# Reading a binder interface: chemistry at an AraC-type effector-binding domain

How does a small protein hold a surface that is greasy and charged at once? This site sets aromatic rings and aliphatic side chains beside a cluster of acids, with a few basic residues nearby. A binder needs nonpolar groups for the first, positive charge for the second, and side chains that fit.

The target is the AraC effector-binding domain-containing protein from Bacteria. The binder is an 89-residue, three-helix minibinder. Every structure and outcome here is a computed estimate, and only experiments could confirm the binding.

Target sequence: MDLKRQQIDAFTVAGLRVRTTNATEHQPETAKIGPMWGRFFGEELAESIPGKSANSPIYGVYSAYESDASGEFDITAGVAVNAPTKDFESVLIEAGEYLVFEAQGPLPDAVISTWGKIWKFFEENPQIQRRYVTDFEAYTGPESVSVCIGVR

Starting binder sequence: QKITRKEAFKLFQEQLEDIVKEILKDFKPDEDENEEEFAERYSKLFKKRMKEKNVPIPKEPKFAIFFSIQYSSALRALAQRFKELKKKQ

This is the structural model for those sequences.
């Protein structure tokens, strides 16, 4: 698995958005992320969002953080687009420096390994500060994910 | 029983949601468990529940990506709760 610090230019993701907390998501009766993704895939929105960039990954974008991971945040399920559209929510992924955690391998094990490494990395490197503006996951296939964490 | 691709996805979604609900209600960290060990135990339990319900691990890209997302969102919620429980000590 590669870890790279990369400058990423701003771009727009369009799709479905919910605002939630991890406490809400821990409660099965109130969880919002799962149903949002169920609608996104069930209605095949990746193929129908106007202005989708060619070969866009499927993105999960974390944004509008109230504070850090313990507070409220938005998550947008979507694809990269050239411009916002009126029928879909959109979010601007902030230009800046990201730590990019890339994983290849059978899902779900690759995703577990990647998040475990992210948690361990920030625990071991407290001098590296997350921005908490935008973070995102980019799914390019059934065995390929990049998790991009905005850093200062 | 033959069903459409759309019906197959909806059934898969419902099955995964049921598994997530079961795990979220009962799954808790063990003593001296770190986050990586917690995630591994979660993974084993999730796969066990899928087998018990006769839900195959999907190979079709749409199903596989959805599976990974459902799986990781639940894991992230559990991991945040794990951190909060540790802070209260």
């Amino acid at each position: 698995m590669d870890l790279k610090r990369q400058q990423i230019d701003a771009f727009t993701v369009a799709g479905l958005r919910v605002r939630t907390t991890n406490a809400t998501e821990h409660q099965p009766e109130t969880a919002k992320i799962g149903p949002m993704w169920g609608r996104f895939f069930g209605e095949e929105l990746a193929e129908s969002i106007p202005g989708k960039s060619a070969n866009s990954p499927i993105y999960g974008v974390y944004s509008a953080y109230e504070s850090d991971a313990s507070g409220e945040f938005d998550i947008t399920a979507g694809v990269a687009v050239n411009a916002p559209t009126k029928d879909f929510e959109s979010v601007l992924i902030e230009a800046g420096e990201y730590l990019v955690f890339e994983a290849q391998g059978p899902l779900p094990d690759a995703v577990i390994s990647t998040w475990g490494k992210i948690w361990k990395f920030f625990e071991e490197n407290p001098q590296i500060q997350r921005r908490y503006v935008t973070d995102f996951e980019a799914y390019t296939g059934p065995e390929s994910v990049s998790v991009c964490i905005g850093v200062r | 029983q033959k069903i459409t691709r759309k019906e197959a996805f909806k059934l898969f979604q419902e099955q995964l949601e049921d598994i997530v609900k079961e795990i979220l209600k009962d799954f808790k960290p063990d003593e001296d468990e770190n986050e990586e060990e917690f995630a591994e135990r979660y993974s084993k339990l999730f796969k066990k529940r899928m087998k018990e319900k006769n839900v195959p691990i999907p190979k079709e890209p749409k199903f596989a990506i959805f599976f990974s997302i459902q799986y990781s969102s639940a894991l992230r919620a559990l991991a945040q709760r794990f951190k909060e429980l540790k802070k209260k000590q």

On the target, W37, F41, I112, W115, W119 and Y139 supply much of the nonpolar surface, while E43, E44, E47 and D109 supply acid. In the starting model, the binder's helix 3 lies over much of this surface, with F66 against W37, G38 and F41. R5 and K62 pair with E44, and K47 pairs with D109. Helix 2 reaches W119 through E35, whose negative charge also sits near the target's E123.

Each variant below is compared with the parent, meaning the best design so far.

## F66Y

Q: Helix 3 of the binder carries F66. What does the mutation F66Y, which adds a hydroxyl to the ring, do?

A: The variant is level with the parent by the score, so F66 stays. Both rings pack against the target's W37, G38 and F41. The likely reason is that the aromatic ring is kept, while the hydroxyl finds no listed partner.

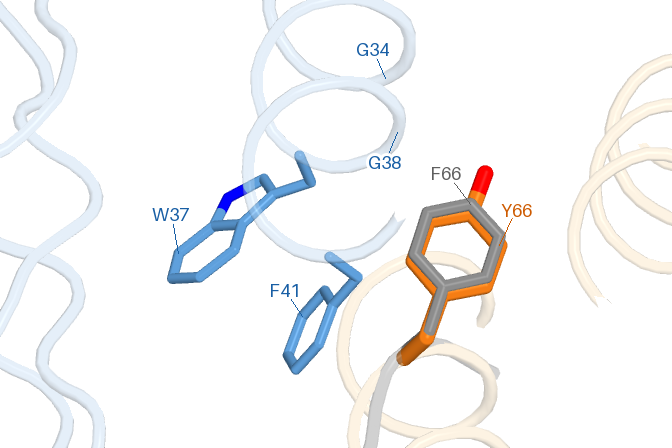
Close-up of F66Y, with the old side chain gray, the new one orange, and the target's G34, W37, G38 and F41 blue. The close-ups each come from a single predicted structure, whose polar contacts are dashed; some don't hold up in repeat predictions, and the text doesn't count them.

## A39M

Q: A39 sits on helix 2. How does the variant with the longer, nonpolar side chain of A39M compare?

A: It is superior by the score and becomes the parent. A39 only grazes the target's I112, whereas M39 packs against W119. Elsewhere K62 loses its salt bridge with E44, and L75 its contact with W119. A plausible reading is that the larger nonpolar side chain covers aromatic surface that alanine is too short to use.

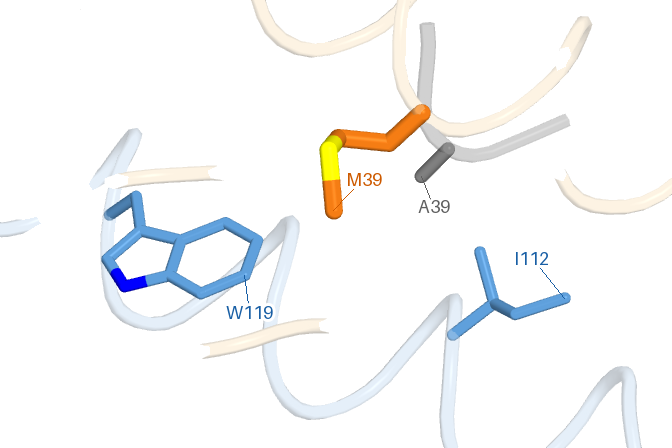
Close-up of A39M with the target's I112 and W119.

## L24F/E35Q/I57A/K62A

Q: Four mutations come together: L24F on helix 1, E35Q on helix 2, I57A in the loop before helix 3, and K62A on helix 3. Where does this variant land?

A: Far inferior by the score; the parent stands. F24 trades the target's H26 for P28. Q35 loses W119, and A57 loses L107. A62 touches F41 but cannot make the salt bridge that K62 forms with E47. Lost nonpolar contact and lost positive charge probably both matter, though the variant cannot divide the blame.

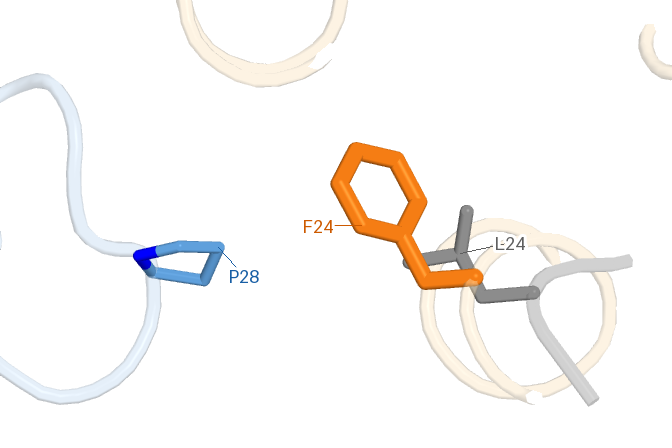
Close-up of L24F, with the old binder laid onto the new pose, and the target's P28.

## K21R/E35V/A64I/Y71M

Q: This variant joins K21R on helix 1, E35V on helix 2, and A64I and Y71M on helix 3. What is the result?

A: The variant is superior by the score, and all four mutations enter the parent. R21 keeps both the packing on the target's P28 and the salt bridge with E29. V35 still packs on W119, now without a negative charge. I64 adds L107 to the existing contact with P142, and M71 keeps P108 and I112. Added nonpolar surface may help, but no single mutation can be credited.

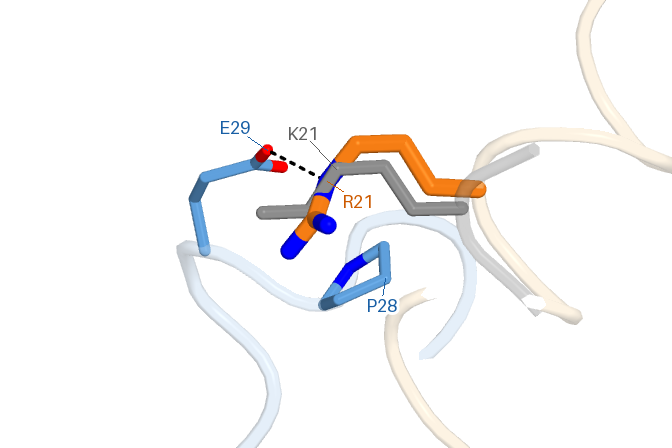
Close-up of K21R with the target's P28 and E29.

## Q13T/E40N

Q: Q13T shortens a polar side chain on helix 1, and E40N removes a charge on helix 2. How does the pair fare?

A: It is on a par with the parent by the score, so neither mutation is kept. Q13 lightly grazes the target's G34, P35 and G38; T13 grazes only G34 and G38. E40 has no lasting contact, and N40 merely brushes I112. With so little contact before or after, a small effect is unsurprising.

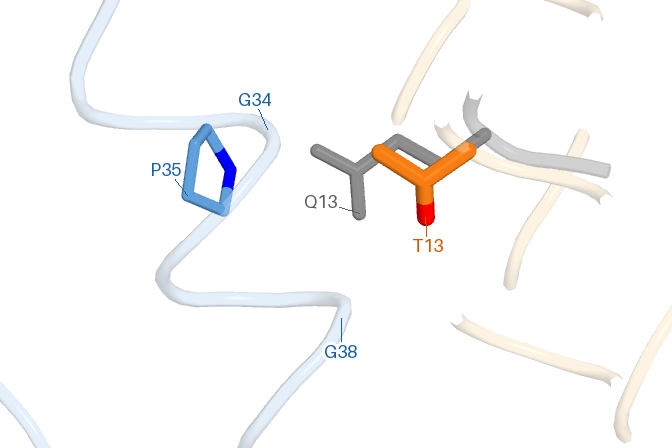
Close-up of Q13T with the target's G34, P35 and G38.

## F9S/L24Y/I64A/Q80N

Q: Helix 1 takes F9S and L24Y, while helix 3 takes I64A and Q80N. Does the variant hold up against the parent?

A: It is inferior by the score, and the parent remains. S9 loses the contact F9 makes with the target's F41. Y24 keeps H26 and adds a hydrogen bond to it. A64 gives up L107, and N80 only grazes N22 and A69. The smaller nonpolar surface at positions 9 and 64 is a reasonable suspect, but the four effects are not separated.

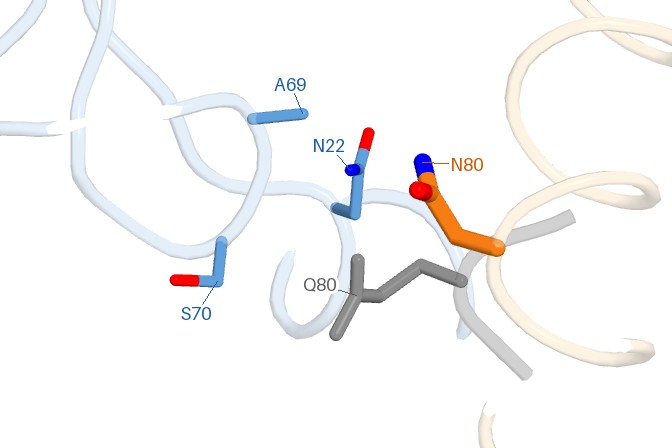
Close-up of Q80N with the target's N22, A69 and S70.

## S73R/R76Q/L78D/Q80E

Q: Four helix 3 mutations shift charge: S73R, R76Q, L78D and Q80E. What follows?

A: The score puts this variant level with the parent, which is retained. R73 gains hydrogen bonds to the target's N22 and Y62. R76 packs on Y62 and W115 but lies near the like-charged R130; Q76 keeps W115 and hydrogen-bonds to Y62 and E137. D78 still only grazes H26, and E80 gains W119 while losing S70. Meanwhile M39 loses W119, so gains and losses may offset each other.

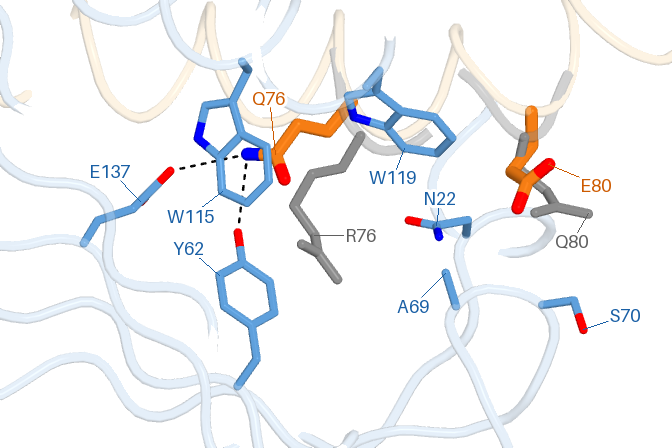
Close-up of R76Q and Q80E with the target's N22, Y62, A69, S70, W115, W119 and E137.

## L24F/F67I/L75P/A79D

Q: L24F lies on helix 1; F67I, L75P and A79D lie on helix 3. What does the variant do?

A: It is far inferior by the score, and none of the four is adopted. F24, I67 and D79 keep their predecessors' contacts with the target's H26, P108 and W119. P75 swaps I112 for W115, while S72 loses its hydrogen bond to W115. Proline generally disrupts a helix, so L75P is the leading suspect, though unproven in this company.

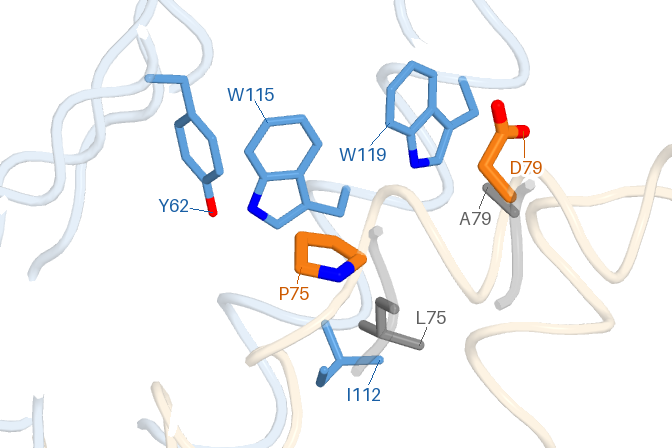
Close-up of L75P and A79D with the target's Y62, I112, W115 and W119.

## F66M/S68Y

Q: On helix 3, F66M replaces a ring with a flexible chain, and S68Y replaces a small side chain with a large one. How does this variant rank?

A: Far inferior by the score, so F66 and S68 remain. M66 keeps the target's F41 but loses W37 and G38. Y68 leaves L107 and P108 for V111, Y139 and V145. Losing the ring at 66 and crowding at 68 are both plausible causes, and they cannot be told apart here.

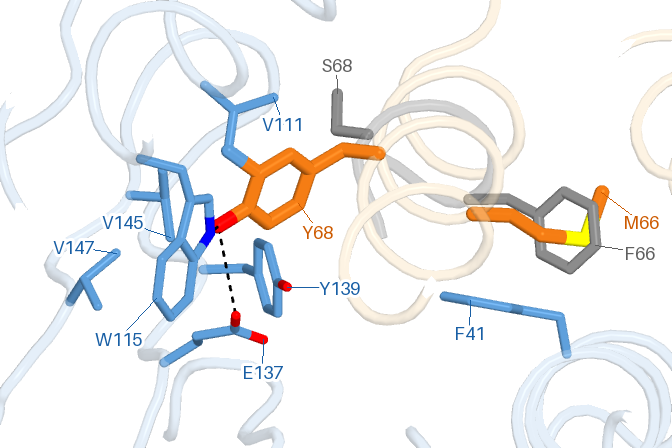
Close-up of S68Y and F66M with the target's F41, V111, W115, E137, Y139, V145 and V147.

## V20Q/P61E/S68A/A79G

Q: V20Q is on helix 1, and P61E, S68A and A79G are on helix 3. How does the group compare?

A: The variant is superior by the score, and all four mutations pass into the parent. Q20 loses the target's P28, and G79 now just grazes W119. E61 keeps P142, and A68 keeps L107 and P108. Elsewhere K6 gains a salt bridge with E43, while R21 loses the one with E29. These mixed changes do not clearly explain the gain.

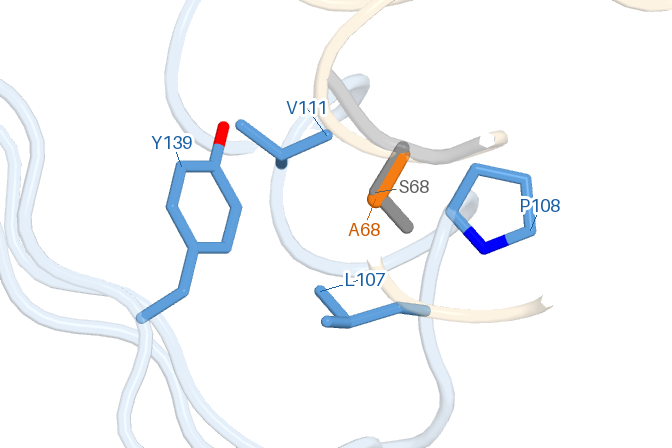
Close-up of S68A with the target's L107, P108, V111 and Y139.

## R21Q/F66W

Q: R21Q removes a positive charge from helix 1, while F66W enlarges the ring on helix 3. What happens?

A: This variant is inferior by the score, leaving the parent in place. Q21 still packs on the target's P28. W66 holds G38 and F41 but loses W37, and K6 loses its contacts with G42 and E43. The larger ring may fit less well, although R21Q could share the blame.

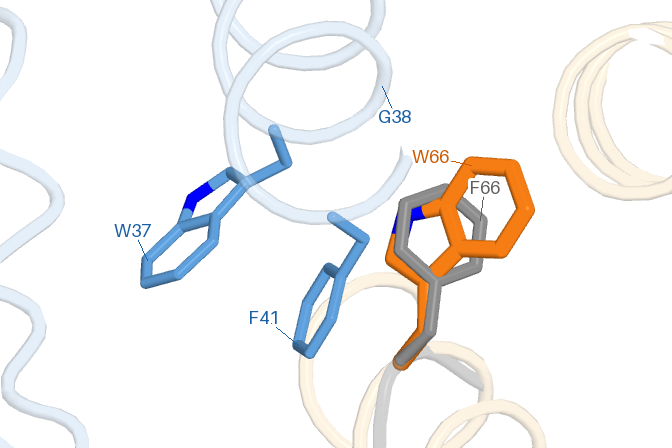
Close-up of F66W with the target's W37, G38 and F41.

## S72K/L75F

Q: S72K adds length and charge to helix 3, and L75F adds a ring. Is the variant ahead of or behind the parent?

A: Behind: it is inferior by the score, and both mutations are dropped. S72 hydrogen-bonds to the target's W115 and E137. K72 forms a salt bridge with E137 and a hydrogen bond to Y62, yet F75 keeps I112 and loses W115. Q13 also loses G34 and P35. The added polar contacts do not bring a better score, and the contacts alone don't say why.

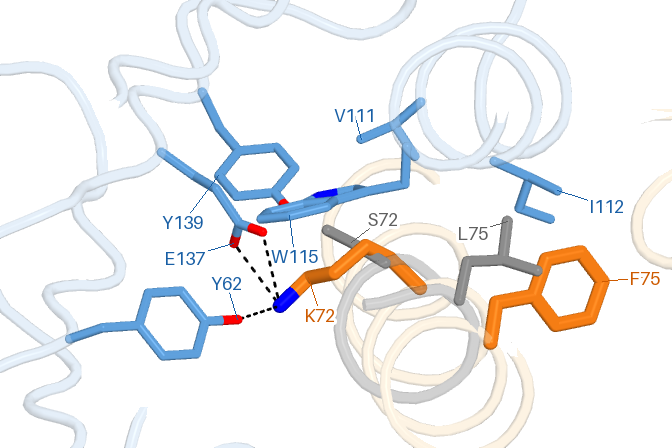
Close-up of S72K and L75F with the target's Y62, V111, I112, W115, E137 and Y139.

## V35I/E36D

Q: Two conservative helix 2 mutations, V35I and E36D, are paired. What do they change?

A: By the score, nothing appreciable; the parent keeps V35 and E36. I35 packs on the target's W119 and K120 just as V35 does. D36 loses the packing on G116 but retains the salt bridge with K120. Preserved character, nonpolar at 35 and acidic at 36, fits the even result.

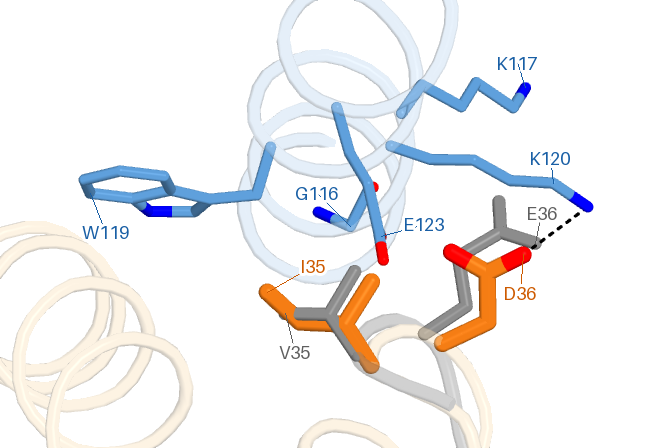
Close-up of V35I and E36D with the target's G116, K117, W119, K120 and E123.

## M71F

Q: M71 is on helix 3. What is the effect of M71F, which puts an aromatic ring there?

A: The variant matches the parent by the score, and M71 stays. Either side chain packs on the target's P108 and I112. Both are large and nonpolar, which probably explains why they are interchangeable here.

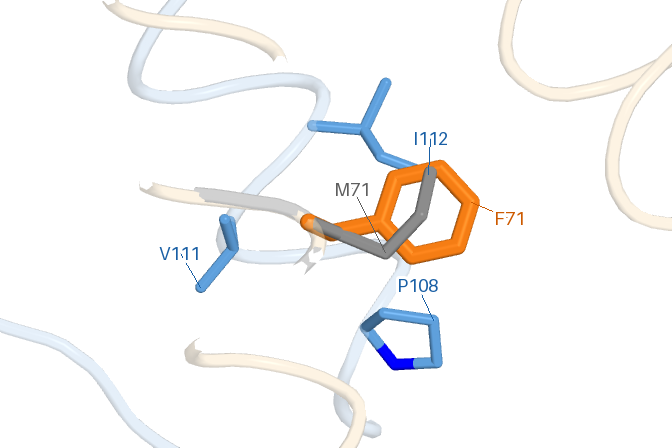
Close-up of M71F with the target's P108, V111 and I112.

## K6R/A68G

Q: K6R swaps one basic residue for another on helix 1, and A68G trims helix 3. How do they do?

A: They come out even with the parent by the score, and the parent is unchanged. R6 packs on the target's G42 and E43 but lacks K6's salt bridge with E43. G68 only skims L107 and P108, which A68 packs against. Alanine's side chain is small, so removing it may cost little.

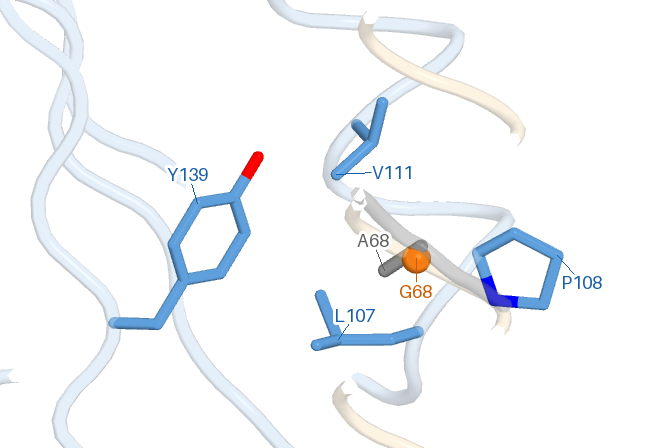
Close-up of A68G with the target's L107, P108, V111 and Y139.

## I69G

Q: I69 sits on helix 3. What happens when I69G removes its whole side chain?

A: The variant is equal to the parent by the score, so I69 is kept. I69 packs on the target's W37, F41 and Y139; G69 merely grazes I33, W37 and Y139. On helix 1, E17 and Q20 gain P28, and R21 regains its salt bridge with E29. Those gains may compensate for the loss.

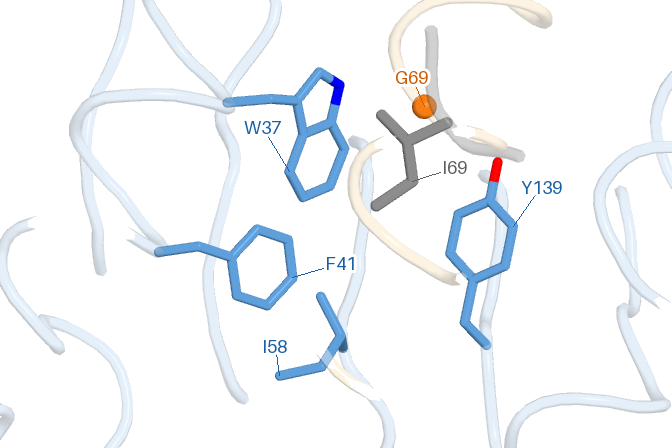
Close-up of I69G with the target's W37, F41, I58 and Y139.

## I69G/L75M

Q: The variant combines I69G with L75M, both on helix 3. Where does it stand?

A: It is superior by the score, and both mutations join the parent. G69 again only grazes the target, and M75 keeps L75's contacts with I112 and W115. I65 gains I58, and E17 and Q20 gain P28. Since I69G alone is level, the gain depends on L75M being present, but L75M is not tested alone. Methionine's flexibility may help it fit.

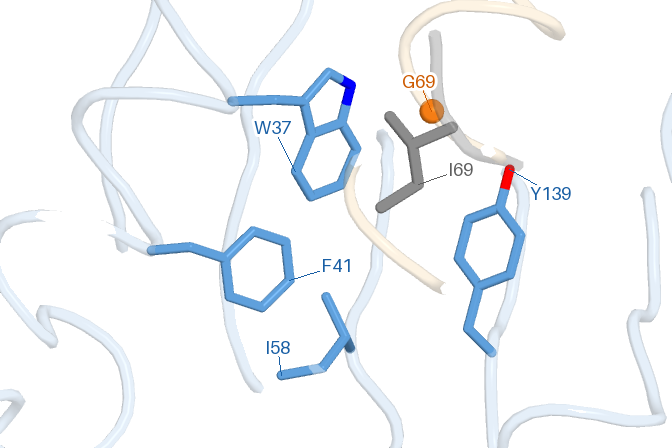
Close-up of I69G, here made together with L75M, and the target's W37, F41, I58 and Y139.

## The resulting design

This last parent is the best design overall, and by the score it is far superior to the starting one. It carries V20Q, K21R, E35V, A39M, P61E, A64I, S68A, I69G, Y71M, L75M and A79G.

Final binder sequence: QKITRKEAFKLFQEQLEDIQREILKDFKPDEDENVEEFMERYSKLFKKRMKEKNVPIPKEEKFIIFFAGQMSSAMRALGQRFKELKKKQ

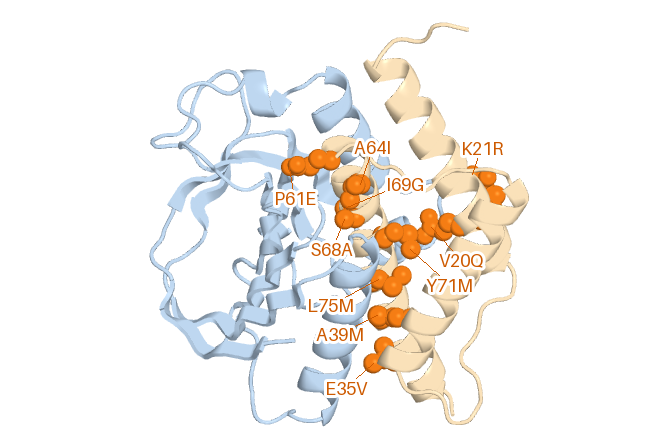
The whole final complex, with the target pale blue, the binder pale orange, and the side chains that differ from the start shown as orange spheres.

## What this target wants from a binder

The predictions favor a nonpolar core on helix 3, flanked by charges that complement the target. Position 66 carries the contact with W37, G38 and F41 and wants a ring of phenylalanine's size. Tyrosine is equivalent there, while methionine and tryptophan appear only in inferior variants, each with a second mutation.

Facing W119, methionine at 39 has the clearest support because it is tested alone. Position 35 suits valine or isoleucine. Near P108 and I112, position 71 accepts methionine or phenylalanine, and 75 does well with methionine alongside G69. Position 68 favors a small residue.

Basic residues at 5, 6, 47 and 62 suit the acids E43, E44, E47 and D109, while an acid at 36 suits K120.

The predictions caution against proline at 75, a bulky ring at 68, and loss of the ring at 9 or the lysine at 62. Changes at L24 also appear only in inferior variants. All these warnings come from combined mutations, so they are suspicions rather than isolated effects. The broader lesson is that contacts alone don't settle rank: I69G sheds several and holds level, while S72K/L75F gains polar ones and falls behind.